Substitutions in a nanobody directed at a bacterial GIY-YIG domain-containing protein

The target is a bacterial GIY-YIG domain-containing protein, with the sequence: MFYYTYILLSLKNNSFYIGFTSDLRKRVKQHNSGKSLATKPFRPYKLIFYEAFLNRIDAKKREVYLKSGYGKKTINKLLSKYFCS

The starting nanobody, numbered sequentially along its chain, is: QVQLQESGGGLVQAGGSLRLSCTTSGFTSSIIIMSWFRQAPGEEREFVGAIDNRSGETYYADSVKGRFTISRDNAKNTFYLQMNSLKTEDTAVYYCAAFAREGGEDDVLTLSRYWGQGTQVTVSS

Co-folded model of the target and the binder:
């Protein structure tokens, strides 16, 4: 069973939302249907990145890291071609 | 210098159609997302729809879904908003907005949003 750390791009304001889940398809649907207070105002979202981990704590630690200031630099590197090409 | 210019607005009767154009110039990097917004007097800016310029996938607000279509012509550096079955509540200033990379390949990666000047759409009953 995998756990996912994921990045959503708001098509409304172009902000990132970073999250963690065991069911990626279900969670993205929840965000876009307005069931999360944090993401409801900035729908719709596009899933642009995810990573899968066998250990739940590793996925959660990754979420915390990607939300940090250093995490912004990592996101730019991970998606450099998506942002440039 | 980066520029976005909307055109094609005007006065139209309810039930009618208009096609808006958003012509882009001065982008040294690729546009990632092109979006359309609208704003009626005294209201907040409202998301209308977007196209992912990588995949061509389109997204629409519920209020316009099935009536509006976003497309692009890369040879002309132009994005379109085809508006059909127009209603009086569609009356607004329409803006295109580009989410794109600033600077050249050797610069620090910076992502910014650029706005056009807007075009007025008025739907009369």
């Amino acid at each position: 069973m995998f756990y996912y750390t994921y990045i959503l791009l708001s098509l409304k304001n172009n902000s990132f939302y970073i999250g963690f889940t065991s069911d990626l398809r279900k969670r993205v649907k929840q965000h876009n249907s307005g069931k999360s207070l944090a993401t409801k105002p900035f729908r719709p979202y596009k899933l642009i990145f995810y990573e899968a981990f066998l250990n739940r704590i590793d996925a959660k630690k990754r979420e915390v890291y990607l939300k940090s200031g250093y995490g912004k630099k990592t996101i730019n590197k991970l998606l450099s071609k998506y942002f440039c090409s | 210098q980066v520029q976005l210019q909307e055109s094609g607005g005007g006065l139209v009767q309810a039930g009618g159609s208009l096609r808006l154009s958003c012509t882009t110039s001065g982008f040294t990097s690729s546009i990632i997302i092109m979006s359309w917004f609208r704003q009626a007097p005294g209201e907040e800016r409202e998301f209308v729809g977007a196209i992912d310029n990588r995949s061509g996938e389109t997204y629409y607000a519920d209020s316009v879904k099935g009536r509006f279509t976003i497309s692009r012509d890369n040879a002309k550096n132009t994005f379109y908003l085809q508006m059909n079955s127009l209603k009086t509540e569609d009356t607004a200033v329409y803006y295109c907005a580009a989410f794109a990379r600033e600077g050249g390949e050797d610069d620090v990666l910076t992502l910014s949003r650029y706005w056009g000047q807007g075009t007025q759409v008025t739907v009369s009953s």

All structures and outcomes described here are computed predictions, not experimental measurements.

The first mutant, I32W, shifts predicted binding sharply downward. In the starting design, which serves as the baseline, I32 of CDR1 rests against target Y82 and F83. With tryptophan no reliable complex is obtained, so crowding of these aromatic rings is only a plausible explanation.

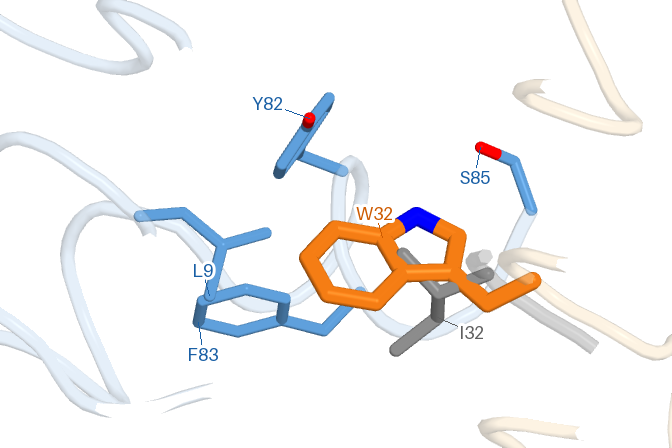
I32W near target L9, Y82, F83 and S85, with the old side chain in gray, the new one in orange and target residues in blue. Here and below, any dashes link polar atoms that lie close in one sampled model; the text counts only contacts that most of the models share.

The mutant combining S55D and L109I looks like an improvement in predicted binding. In CDR2, serine only grazes target K46, whereas aspartate forms a salt bridge with it. In CDR3, isoleucine keeps the contacts with target N76 and F83, reaches C84 and hydrogen bonds to N76 through its backbone. Either substitution could contribute, and both enter the baseline.

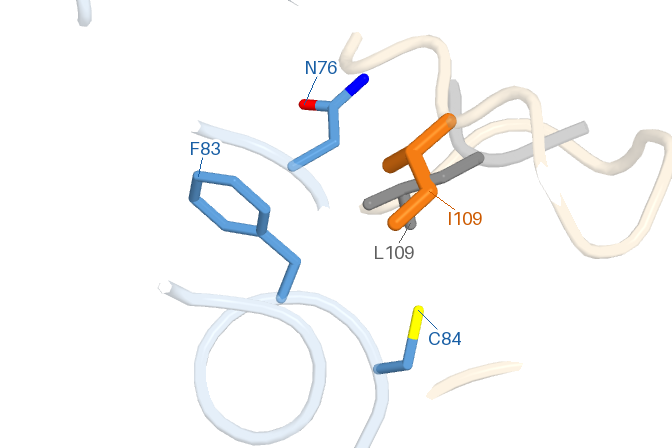
L109I beside target N76, F83 and C84.

In this binder, V108N is predicted to boost binding. The CDR3 valine has no stable partner, and asparagine merely brushes target N76, so direct contact explains little. Elsewhere, binder F37 meets target K12 and binder D107 meets target K77, while binder D52 loses its packing against target Y82. V108N is carried forward.

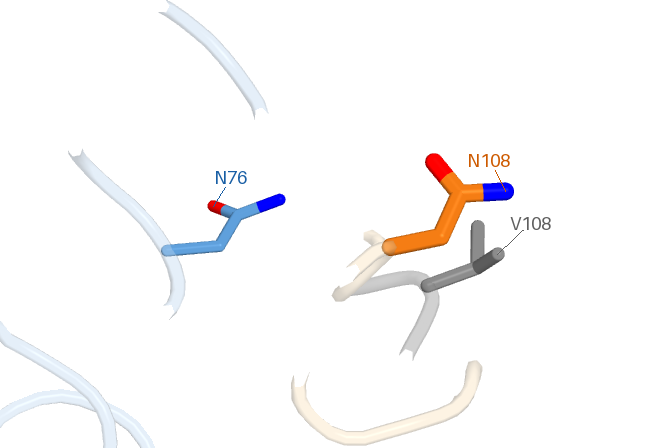
V108N beside target N76.

The predicted consequence of D52F is greatly weakened binding. The CDR2 aspartate forms a salt bridge with target K46 and a hydrogen bond to Y82. Phenylalanine touches target L9, L11, K46 and Y82 but can make neither bond, and binder R54 lets go of target S85. Added hydrophobic contact apparently cannot replace the polar pairing.

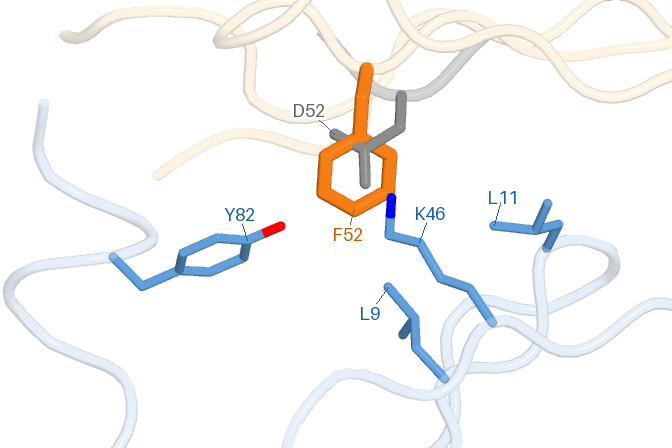
D52F among target L9, L11, K46 and Y82.

For the mutant carrying R101M and L111V, computed binding is weaker than that of the baseline. Both positions lie in CDR3. Methionine retains the contact with target C84, but valine reaches only F83 where leucine spans target F16 and F83. The shorter side chain may be responsible, although the loss of arginine's charge cannot be excluded.

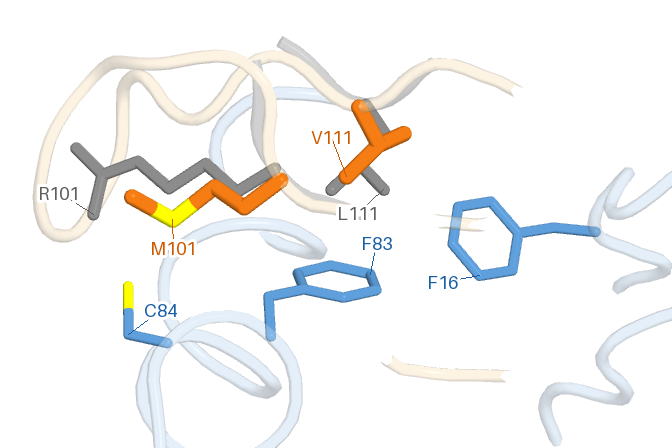
R101M and L111V with target F16, F83 and C84.

The sequence containing I33L and R54E is expected to bind about as tightly as the baseline, and is not retained. Leucine in CDR1 keeps target L11 but loses L9. In CDR2, arginine's hydrogen bonds to the backbone of target Y82 and S85 give way to a glutamate that still lies against Y82 and bonds to S85. The salt bridge from binder E57 to target K46 also disappears, yet the changes have little net cost.

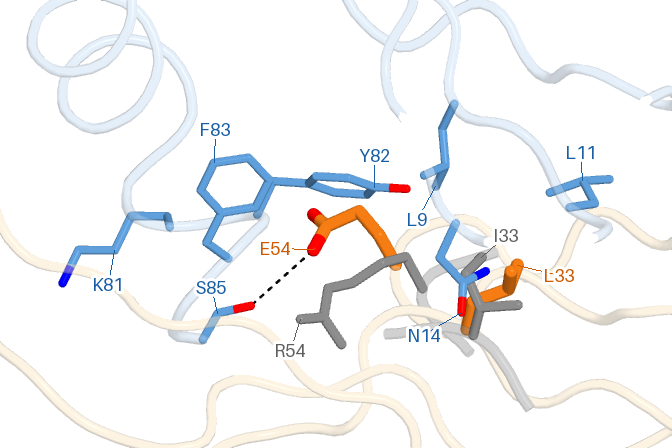
R54E and I33L with target residues including L9, L11, Y82 and S85.

The reversion I109L moves predicted binding in neither direction, and isoleucine stays. Leucine gives up target N76 and S80, keeps F83 and picks up C84. Since the two isomers perform alike here, S55D is the likelier source of their earlier joint gain with L109I.

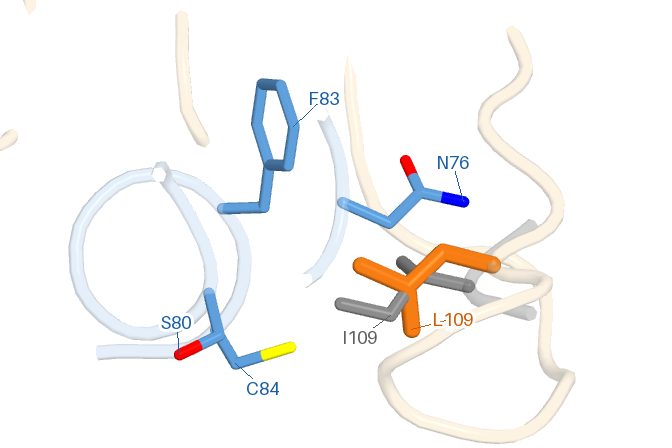
I109L beside target N76, S80, F83 and C84.

The mutant with D55N and R113H looks like a large step backward in predicted binding. In the baseline, D55 pairs with target K46, while R113 of CDR3 lies against target N13 and hydrogen bonds to N14 and the K12 backbone. The mutant cannot be placed on the target with confidence. Asparagine lacks the charge and histidine the reach of the residues they replace, but their effects cannot be separated.

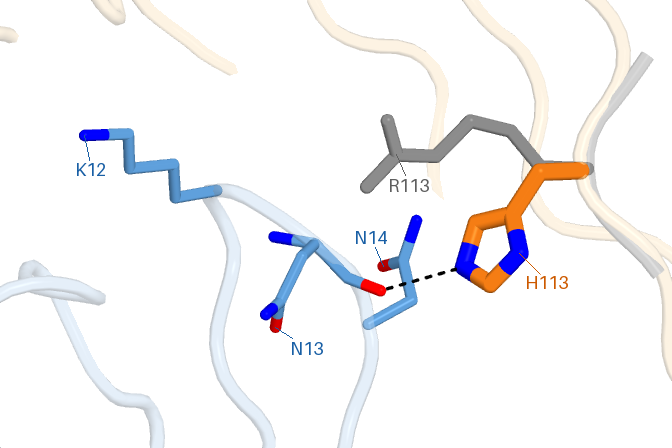
R113H near target K12, N13 and N14.

In this binder, A50K severely reduces modelled binding. The small CDR2 alanine sits against target L11, and the lysine mutant yields no dependable binding geometry. A long, charged side chain probably cannot be accommodated against this leucine.

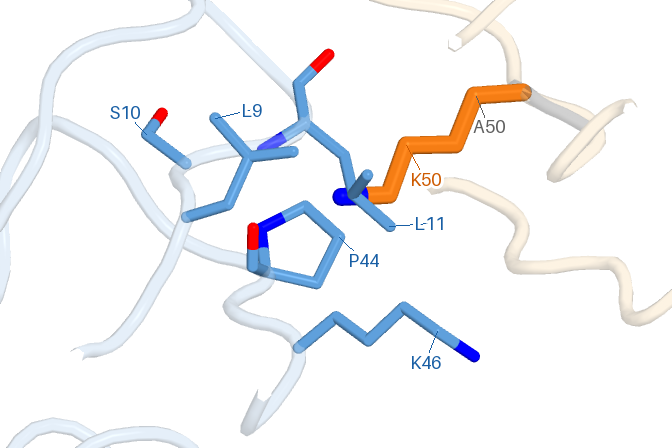
A50K, laid onto the earlier design's pose, with target L9, S10, L11, P44 and K46.

The computed consequence of F99L with A100V is weakened binding. In CDR3, F99 covers target L9 and N14, whereas leucine reaches only N14; position 100 has no steady partner in either form. Binder I33 also loses target L9, and new contacts from binder R101 to target N76 and F83 do not compensate. Uncovering L9 may be the cost, though valine could also alter the loop.

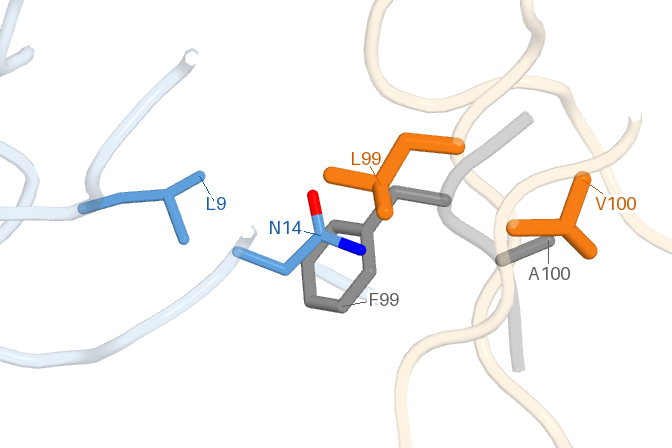
F99L and A100V with target L9 and N14.

For the I109Y mutant, predicted binding is on par with that of the baseline, which is kept. Tyrosine preserves isoleucine's packing against target N76, S80 and F83 and adds hydrogen bonds with N76. The position seems to accept varied large side chains, with no evident reward for the extra bonds.

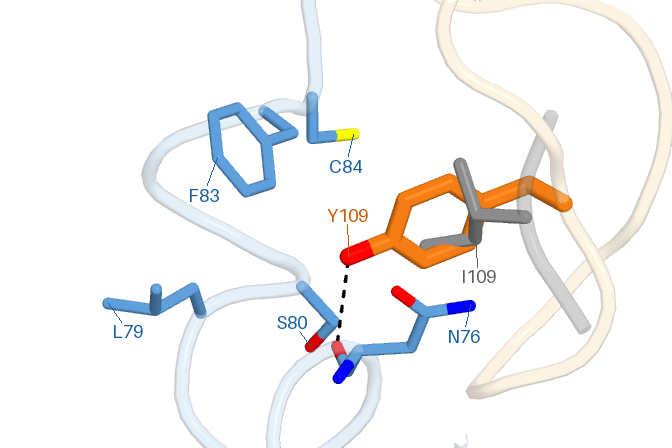
I109Y among target N76, L79, S80, F83 and C84.

The sequence containing R54F is predicted to bind the target more tightly, and becomes the baseline. Phenylalanine forfeits arginine's hydrogen bonds to the backbone of target Y82 and S85 but stays against Y82. Binder D52 regains its packing against that tyrosine, and binder D107 reaches target K73. As glutamate was also tolerated in a double mutant, arginine appears dispensable, and an aromatic ring may suit Y82 better.

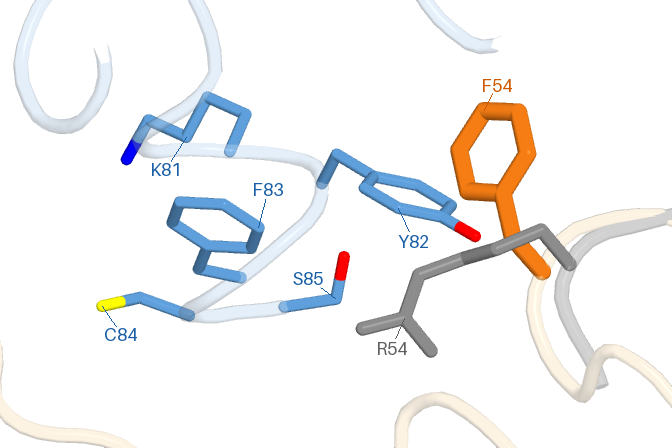
R54F beside target K81, Y82, F83, C84 and S85.

D52T sends predicted binding steeply downward. Threonine touches target L11 and K46, but the salt bridge to K46 and all contact with Y82 are gone, and binder Y59 no longer leans on the lysine. With both a small polar residue and a large aromatic one faring badly, the carboxylate itself is probably what matters.

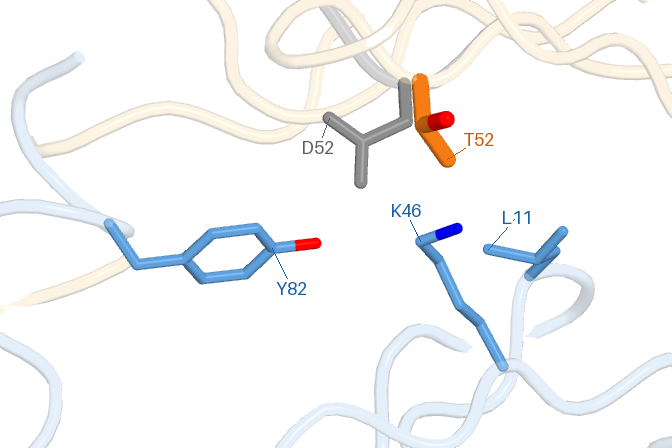
D52T with target L11, K46 and Y82.

The mutant pairing R101H with L111P looks like a major setback for predicted binding. Histidine still meets target C84, while proline keeps target F83 and loses F16. Binder D107 also leaves target K73 and K77, and binder I109 leaves target F83. This wider loss suggests that proline distorts CDR3, although neither substitution is tested alone.

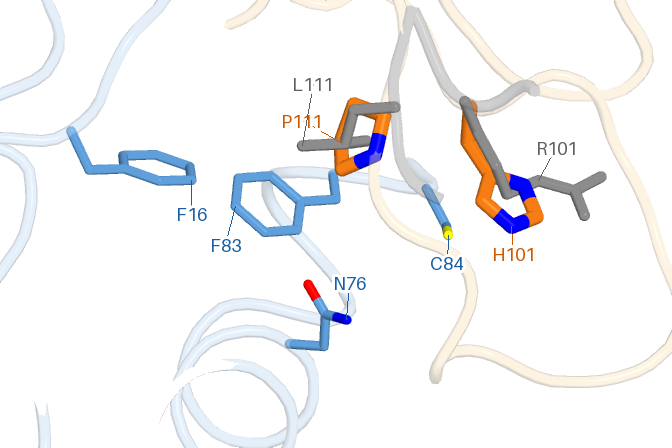
R101H and L111P with target F16, N76, F83 and C84.

In this binder, I33W is expected to reduce binding drastically. Isoleucine fits against target L9 and L11, whereas tryptophan leaves the arrangement of the complex uncertain. Given that leucine was tolerated alongside R54E, excess bulk is the likely difficulty.

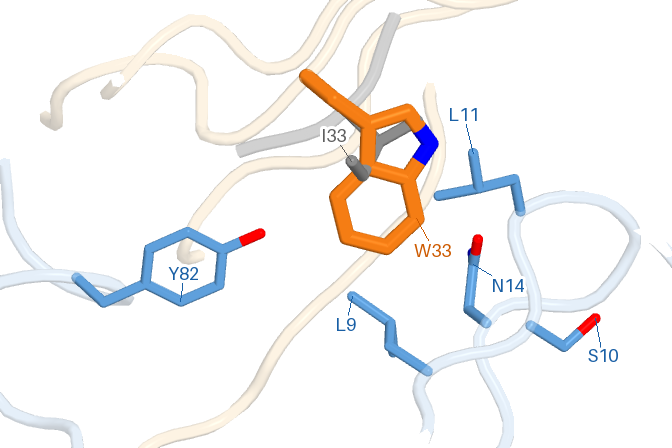
I33W near target L9, S10, L11, N14 and Y82.

The modelled consequence of D107Y with L111W is weaker binding. In CDR3, D107 lies against target K73 and K77 and bonds through its backbone to N76, whereas tyrosine only skims K73. Tryptophan keeps target F16 and F83 and adds K72 and N76, but binder I109 loses target S80 and F83. Removing an acid near the lysines, crowding the loop, or both could be responsible.

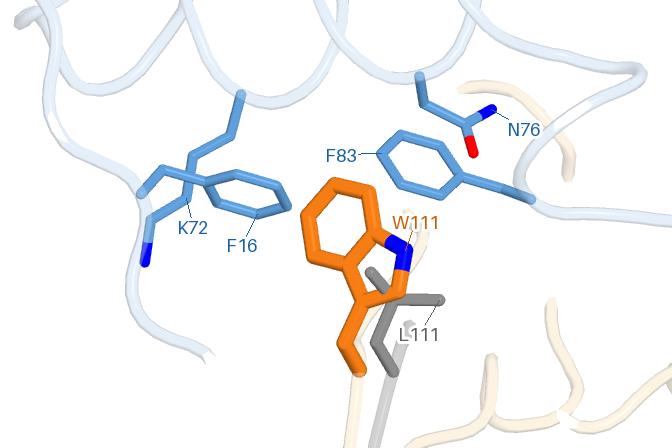
L111W among target F16, K72, N76 and F83.

The best design overall carries R54F, S55D, V108N and L109I. Its interface is confidently modelled, and its predicted binding is far stronger than that of the start. Its sequence is: QVQLQESGGGLVQAGGSLRLSCTTSGFTSSIIIMSWFRQAPGEEREFVGAIDNFDGETYYADSVKGRFTISRDNAKNTFYLQMNSLKTEDTAVYYCAAFAREGGEDDNITLSRYWGQGTQVTVSS

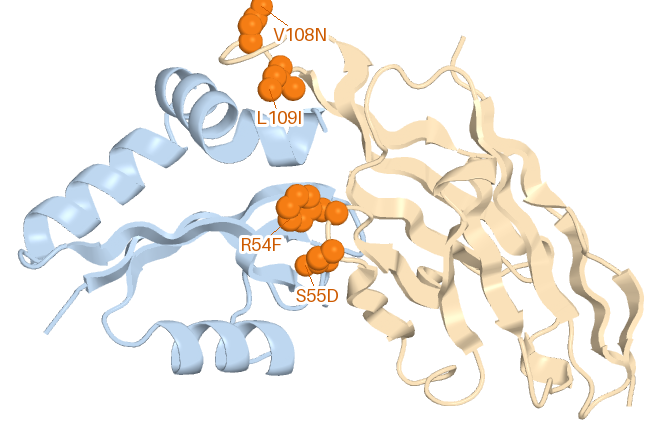
The final complex, with the target in pale blue, the binder in pale orange and side chains that differ from the start as orange spheres.

Against this target, the predictions favor a binder that surrounds target K46 with acidic side chains: above all D52, which also bonds to target Y82, supported by D55 and E57. They favor closely fitted hydrophobic residues nearby, with binder I32 and F54 at target Y82, and binder I33, A50 and F99 over target L9 and L11. At target F83, binder position 109 accepts isoleucine, leucine or tyrosine, and asparagine is preferred to valine at neighboring position 108 for unclear reasons. Paired substitutions argue more tentatively for keeping binder F99 and R101, along with L111 across target F16 and F83, D107 beside target K73 and K77, and R113 along target K12 to N14. The changes to avoid in the binder are tryptophan at 32 or 33, lysine at 50, loss of the carboxylate at 52 and, probably, proline at 111.